Q: A tyrosine with a lysine beside it marks the site on this target, a DUF5615 family PIN-like protein from Microbulbifer.

The target sequence is: MLLLDENLSYKLAPRLNDIYPGIIAARTAGLLGKKDSDVWKYATENNLTIVTKDGEDMKDLQRRFGHPPKIIILTLGNCRISAIENQLRNRQAETATFLDNERRPYLAI

The starting minibinder, 78 residues long, is: QDDEEDNELMVEYMINMMKLAMGDSKEFQKTKAEILAAARKAAGKENGSEILHNALTEIFKAKKIPSSYIKAMKKAQQ

Predicted complex (target, then binder):
Amino acid sequence: MLLLDENLSYKLAPRLNDIYPGIIAARTAGLLGKKDSDVWKYATENNLTIVTKDGEDMKDLQRRFGHPPKIIILTLGNCRISAIENQLRNRQAETATFLDNERRPYLAI
Amino acid sequence: QDDEEDNELMVEYMINMMKLAMGDSKEFQKTKAEILAAARKAAGKENGSEILHNALTEIFKAKKIPSSYIKAMKKAQQ
């Protein structure tokens, strides 16, 4: 299941719930303003994959705290919510394969 | 830019999350009514999506809905 990082719009979860069942935004989960380590722990305990635009920060956390959780790194720059939504839809098959993989620490899309 | 469409999706999403978290119960029906009331207050406002999401997250925090939803979804995937 996907956990949208706090820097991603919470509107993405309702838009993508049709193809990513259980998708939740960190803001909706009550994680707004929490430390990255607290978000990391939450995702680990609940088997959530973090979706982020901050790949370098998340790779640093993964180096320090290990994986799981897995991370999906969006390589889009500053862009509209619809562009992020379309990327996750267009890459659904690759994302689904990654979510079933127990050994890959991250996916960049 | 149709905030009303996103608000409708958010309401459906939150009601479904709540139904999975708490089942079809008196508490579910009461909370559903609170969600629909919050949606009506947000309707037509310039920042309605933010108003709606903030109101819903406060309701959900008080009832621990996100944690219950995640537990239910994890169980369904086993």
């Amino acid at each position: 299941m996907l956990l949208l990082d706090e820097n991603l719009s919470y509107k993405l979860a309702p838009r993508l719930n049709d193809i990513y069942p259980g998708i939740i935004a960190a803001r909706t989960a009550g994680l707004l303003g929490k430390k990255d380590s607290d978000v990391w722990k939450y995702a680990t305990e609940n088997n959530l994959t973090i979706v982020t635009k901050d790949g370098e920060d998340m790779k640093d956390l993964q180096r320090r705290f290990g994986h799981p959780p897995k991370i999906i790194i969006l390589t889009l720059g500053n862009c509209r919510i619809s562009a992020i939504e379309n990327q996750l839809r267009n890459r659904q098959a690759e994302t689904a394969t990654f979510l079933d993989n127990e050994r890959r620490p991250y996916l960049a899309i | 830019q149709d905030d009303e469409e996103d608000n409708e999706l958010m309401v459906e999403y939150m009601i479904n999350m709540m139904k999975l978290a708490m089942g079809d119960s008196k508490e579910f029906q009461k909370t559903k009514a609170e969600i629909l009331a919050a949606a009506r207050k947000a309707a037509g406002k310039e920042n309605g999506s933010e108003i709606l999401h903030n109101a819903l997250t406060e309701i959900f925090k008080a009832k621990k809905i996100p944690s219950s939803y995640i537990k239910a979804m994890k169980k369904a995937q086993q």

How do they meet?

A: Binder helix 1 lies along the target's Y10 to N17, helix 3 meets Y10, R27 and T28, and helix 4 reaches M1, G22 and N46. All structures and outcomes here are computed, not measured. Each edit is made on the best design so far, the incumbent, and judged against it.

Q: Binder I70, in helix 4, rests against the target's Y42, N46 and L48. Is I70A bad news for binding?

A: Yes, predicted bad news. Alanine keeps only N46, probably because it is too short to reach the hydrophobic pair.

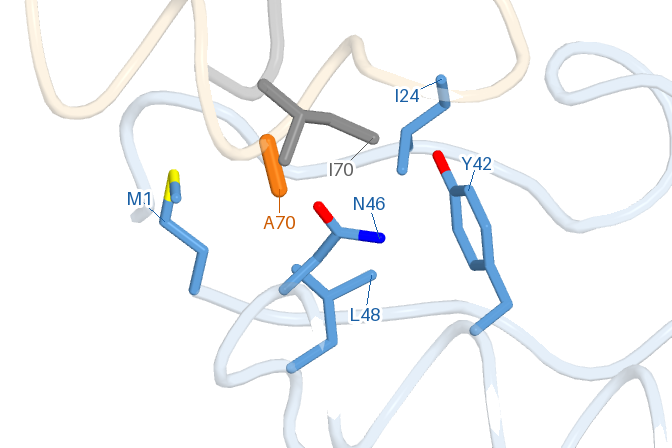
I70A near target M1, I24, Y42, N46 and L48, with the old side chain gray, the new one orange and target residues blue. In every panel, a dashed line is a polar contact in that particular model; the text goes by what most predictions agree on, which may be fewer bonds.

Q: Binder N54, in helix 3, hydrogen-bonds to target R27. What happens with N54D?

A: Predicted binding stays put. Aspartate forms a salt bridge with R27, while binder E50 loses its hydrogen bond to target Y10, so the changes may cancel. The incumbent stays.

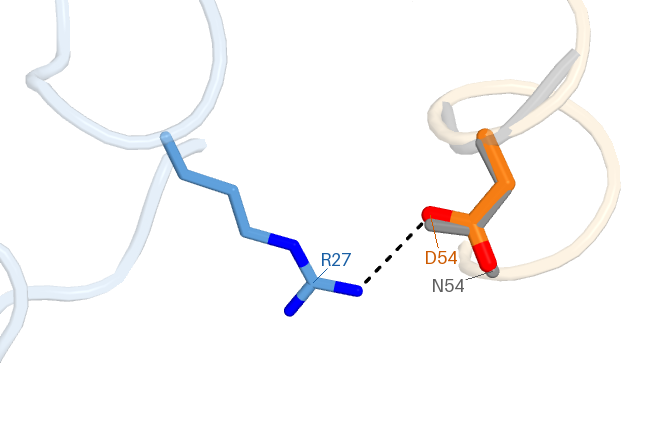
N54D beside target R27.

Q: Binder P66, in helix 4, touches target A29. Is complex formation favored or disfavored by P66L?

A: Favored, in the prediction, and this becomes the incumbent. Leucine keeps A29 and adds target Y42. Its longer hydrophobic reach seems to outweigh a lost contact between binder M14 and target T28.

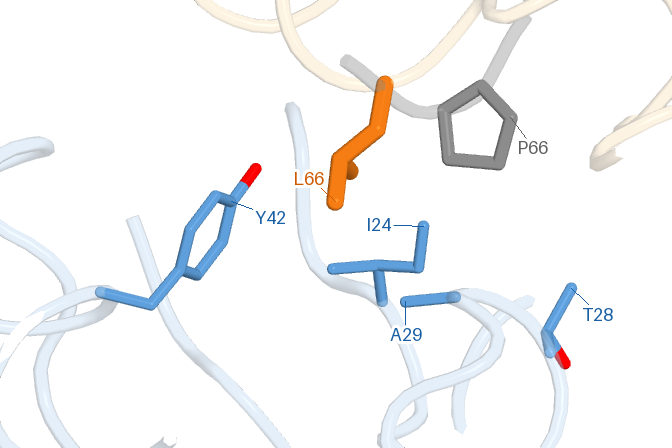
P66L with target I24, T28, A29 and Y42.

Q: Binder E12, in helix 1, has no lasting target contact. Should we expect E12D to improve the design?

A: No, expect no meaningful change. Aspartate keeps the charge and also stays clear of the target, although binder S49 loses a backbone hydrogen bond to target Y10.

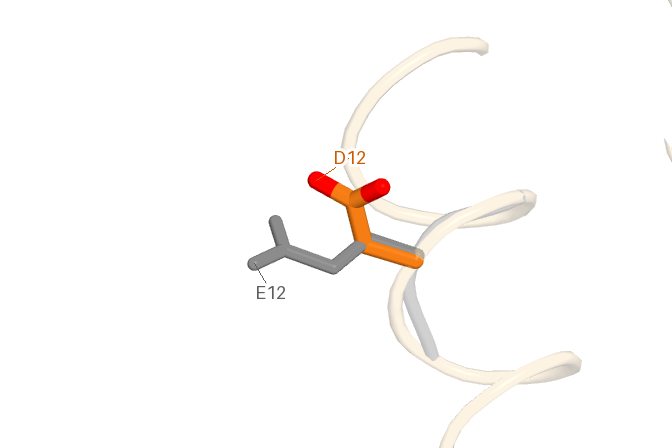
E12D, with no target residue close enough to draw.

Q: Binder K64 sits in a loop, also without a regular partner on the target. Is binding a gain or a loss with K64V?

A: Seemingly a loss, as modelled. Valine finds no partner either. Binder S67 gains a backbone hydrogen bond to target Y42 and binder Y69 leaves target G22, but these contacts do not clearly explain the decline.

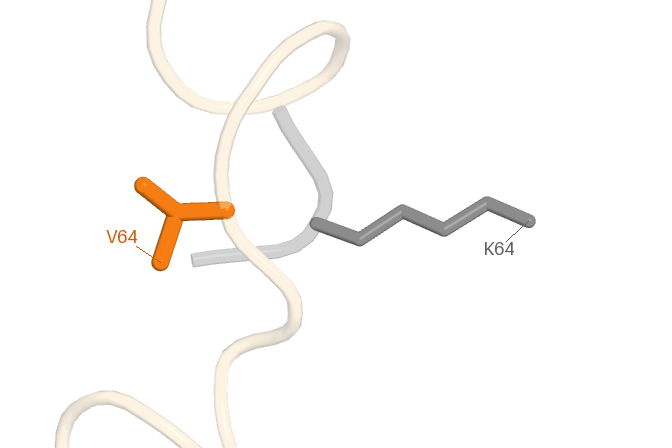
K64V, with no target residue in drawing range.

Q: With L66 in place, binder I70 touches target M1, N46 and L48. Is binding diminished by I70A here?

A: Yes, predicted binding is diminished. Again alanine holds only N46, and binder S49 and E50 lose hydrogen bonds to target Y10. The same result in both backgrounds suggests that position 70 needs bulk.

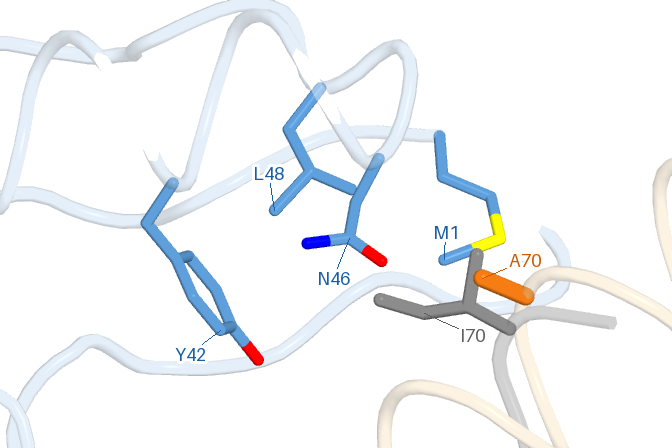
I70A among target M1, Y42, N46 and L48.

Q: Binder L9, in helix 1, leans on target R15. Is L9E bad news for binding?

A: Yes, the prediction is worse. Glutamate only grazes target P14 and R15, even as binder D6 gains a salt bridge to target K11 and binder N54 a hydrogen bond to target R27. Arginine's hydrocarbon stem may suit leucine, and an opposite charge does not guarantee a salt bridge.

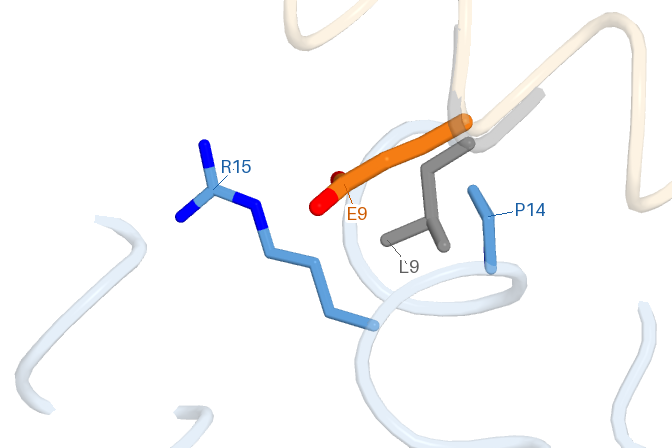
L9E next to target P14 and R15.

Q: Binder F60, in helix 3, contacts target I24 and A29. What happens to binding with F60M?

A: Predicted binding increases, and the incumbent is now P66L/F60M. Methionine settles against target T28 instead, while binder L66 loses target Y42. A flexible chain may fit here more easily than a rigid ring.

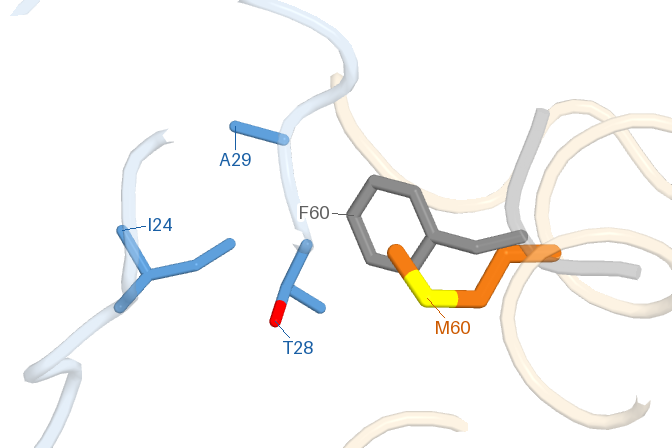
F60M with target I24, T28 and A29.

Q: Binder Y69, in helix 4, now just brushes target N17 and G22. Does Y69I favor or disfavor the complex?

A: It is strongly disfavored in the prediction. Isoleucine has no lasting contact, and binder T57 leaves target T28, though binder I70 and K74 gain contacts. Such light contact hardly explains so large a drop; perhaps the ring helps position helix 4.

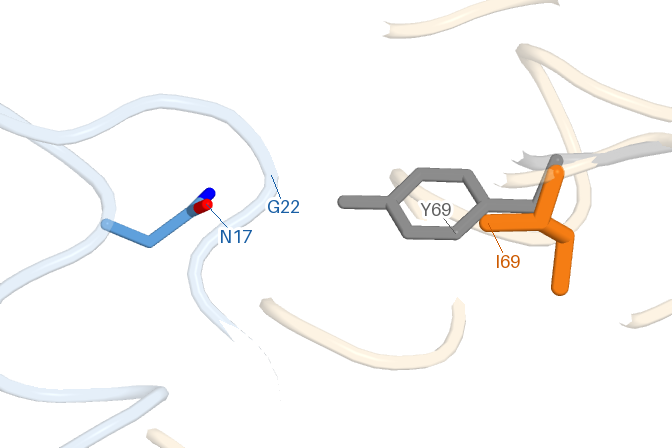
Y69I near target N17 and G22.

Q: In this incumbent, binder I70 touches only target N46. Should we expect improvement from I70Y?

A: No, expect about the same, so I70 stays. Tyrosine spreads across target M1, G22, I24, N46 and L48 and hydrogen-bonds to the G22 backbone. Apparently isoleucine already supplies enough bulk, and more contacts need not mean a better design.

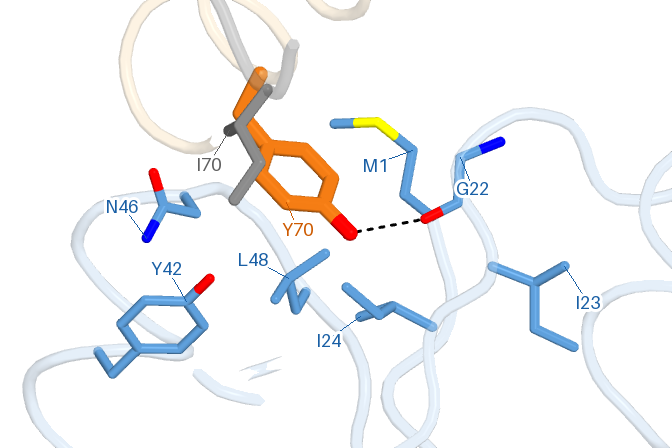
I70Y among target M1, G22, I23, I24, Y42, N46 and L48.

Q: Binder M60 lies against target T28. Is M60Y a gain or a loss?

A: A large predicted loss. Tyrosine makes no stable target contact. Since phenylalanine also trails methionine, a ring may fit poorly here, with the hydroxyl adding further bulk and polarity.

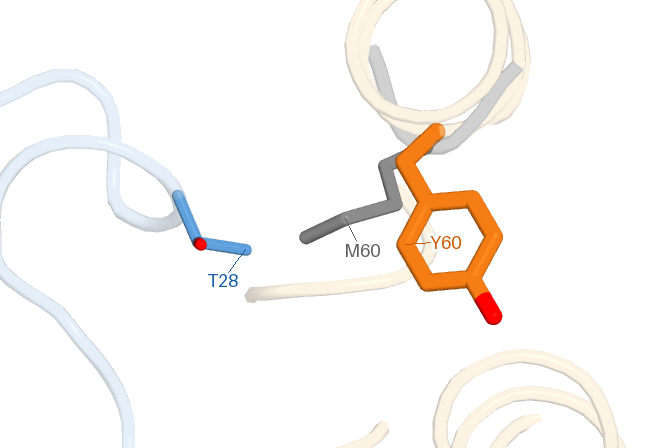
M60Y beside target T28.

Q: Binder S49, in helix 3, skims target Y10 and K11. Is binding diminished in the S49D design?

A: No, it is predicted to be about the same. Residue 49 gains a backbone hydrogen bond to Y10 and meets K11 with a salt bridge. Competition from water may leave these bonds little net value.

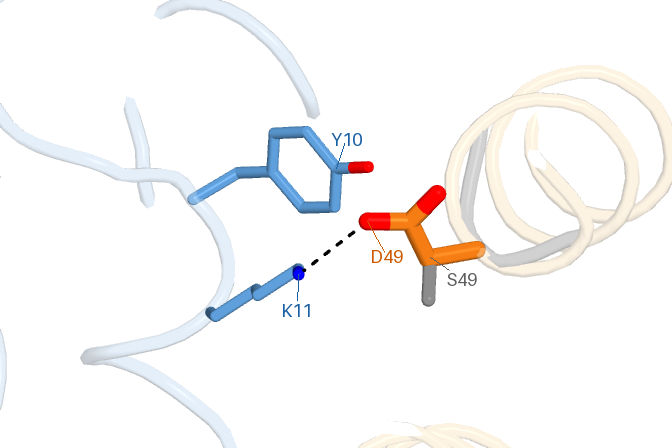
S49D with target Y10 and K11.

Q: Binder M14, in helix 1, has only glancing contact with target T28. Is M14T bad news?

A: Yes, very bad news in the prediction. Threonine loses touch and the binder shifts. Its D3 and D6 let go of target K11, and its L56 replaces M60 against T28. Methionine may brace the helices in a way that short, branched threonine cannot.

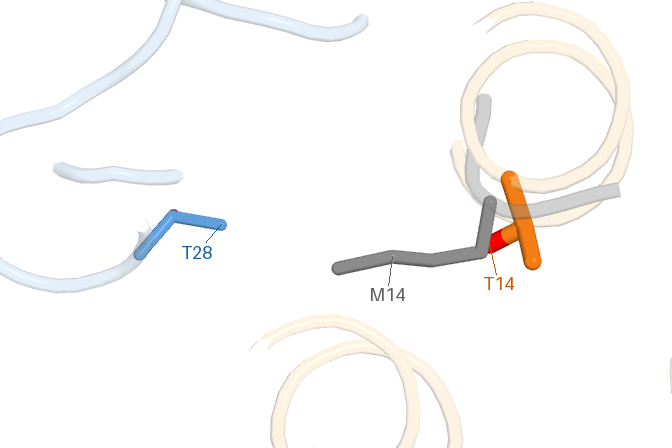
M14T near target T28.

Q: Binder R40, in helix 2, makes no consistent target contact. What happens with R40K?

A: Computed binding stays put. Lysine also sits off the interface and keeps the charge, which probably makes the swap harmless.

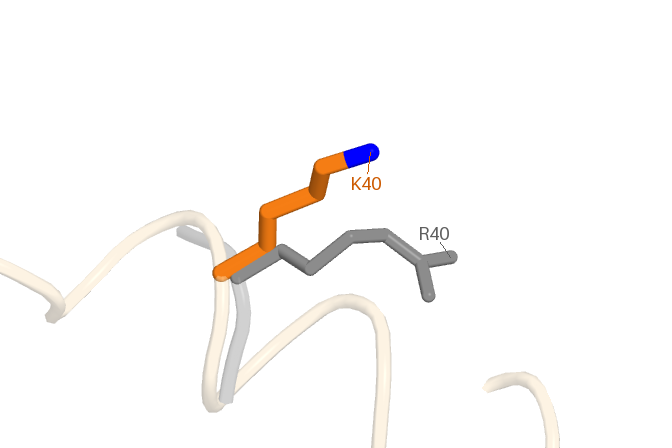
R40K, with no target residue near enough to show.

Q: Binder S49 still lightly touches target Y10 and K11. Is the complex favored or disfavored by S49F?

A: Neither, as modelled. Phenylalanine lies against both. Binder D6 and L9 gain contacts while M10 and T57 lose some, possibly an even trade. Serine stays.

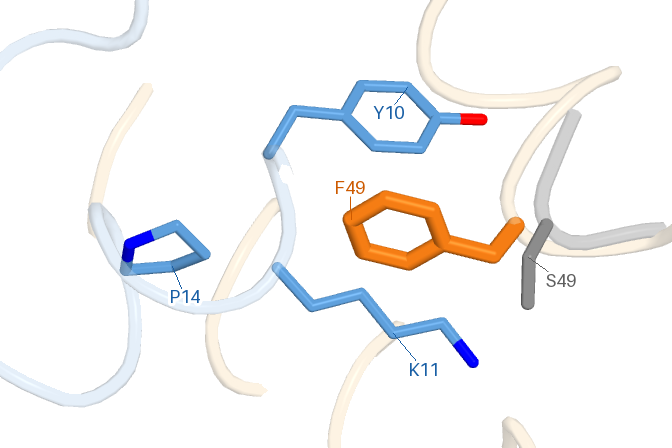
S49F with target Y10, K11 and P14.

Q: Binder Y13, in helix 1, nestles against target A13, P14 and N17 and hydrogen-bonds to the I23 backbone. Should we expect Y13F to improve it?

A: No, expect a decline. Phenylalanine keeps P14 and N17 but loses A13 and the hydrogen bond, and binder T57 leaves target T28. The hydroxyl likely anchors the ring.

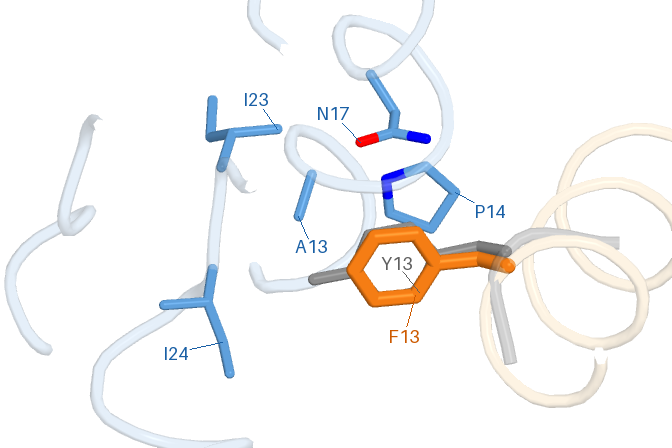
Y13F among target A13, P14, N17, I23 and I24.

Q: Binder H53, in helix 3, contacts target Y10, R27 and T28, with a hydrogen bond to T28. Is H53P a gain or a loss?

A: A large loss, by prediction. Proline retains only Y10, and binder T57 also loses T28. Proline cannot replace the hydrogen bond and probably distorts the helix, so either effect could contribute.

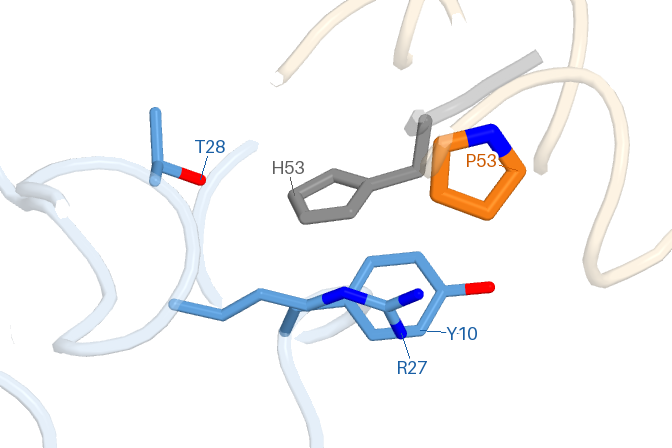
H53P with target Y10, R27 and T28.

Q: Which design is best overall?

A: P66L/F60M, predicted to be far better than the start, with a confidently modelled interface.

Its sequence is: QDDEEDNELMVEYMINMMKLAMGDSKEFQKTKAEILAAARKAAGKENGSEILHNALTEIMKAKKILSSYIKAMKKAQQ

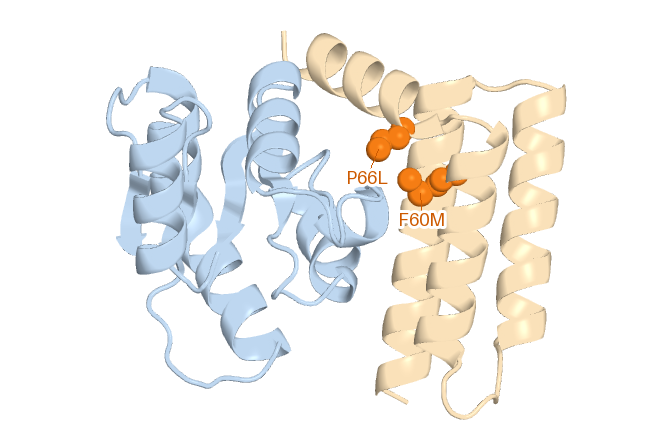
The whole final complex, with the target pale blue, the binder pale orange and side chains changed from the start as orange spheres.

Q: What does this target want from a binder?

A: The predictions favor rings that also hydrogen-bond: binder Y13 by target P14 and the I23 backbone, and binder H53 among target Y10, R27 and T28. They favor hydrophobic side chains around these, with leucine at 9 against target R15, flexible methionine at 60 against T28, leucine at 66 against A29, and something larger than alanine at 70 by N46.

Binder D3, D6 and E50 pair with target K11, R15 and R27, and binder M73, K74 and Q77 cover target M1, though no edit tests them. Extra contacts at binder 49 or 70, or a salt bridge at 54, bring no predicted gain.

The predictions argue against a ring at binder 60, glutamate at 9, proline at 53 and losing the hydroxyl at 13. They also favor keeping binder M14, K64 and Y69, which seem to matter despite little or no contact with the target.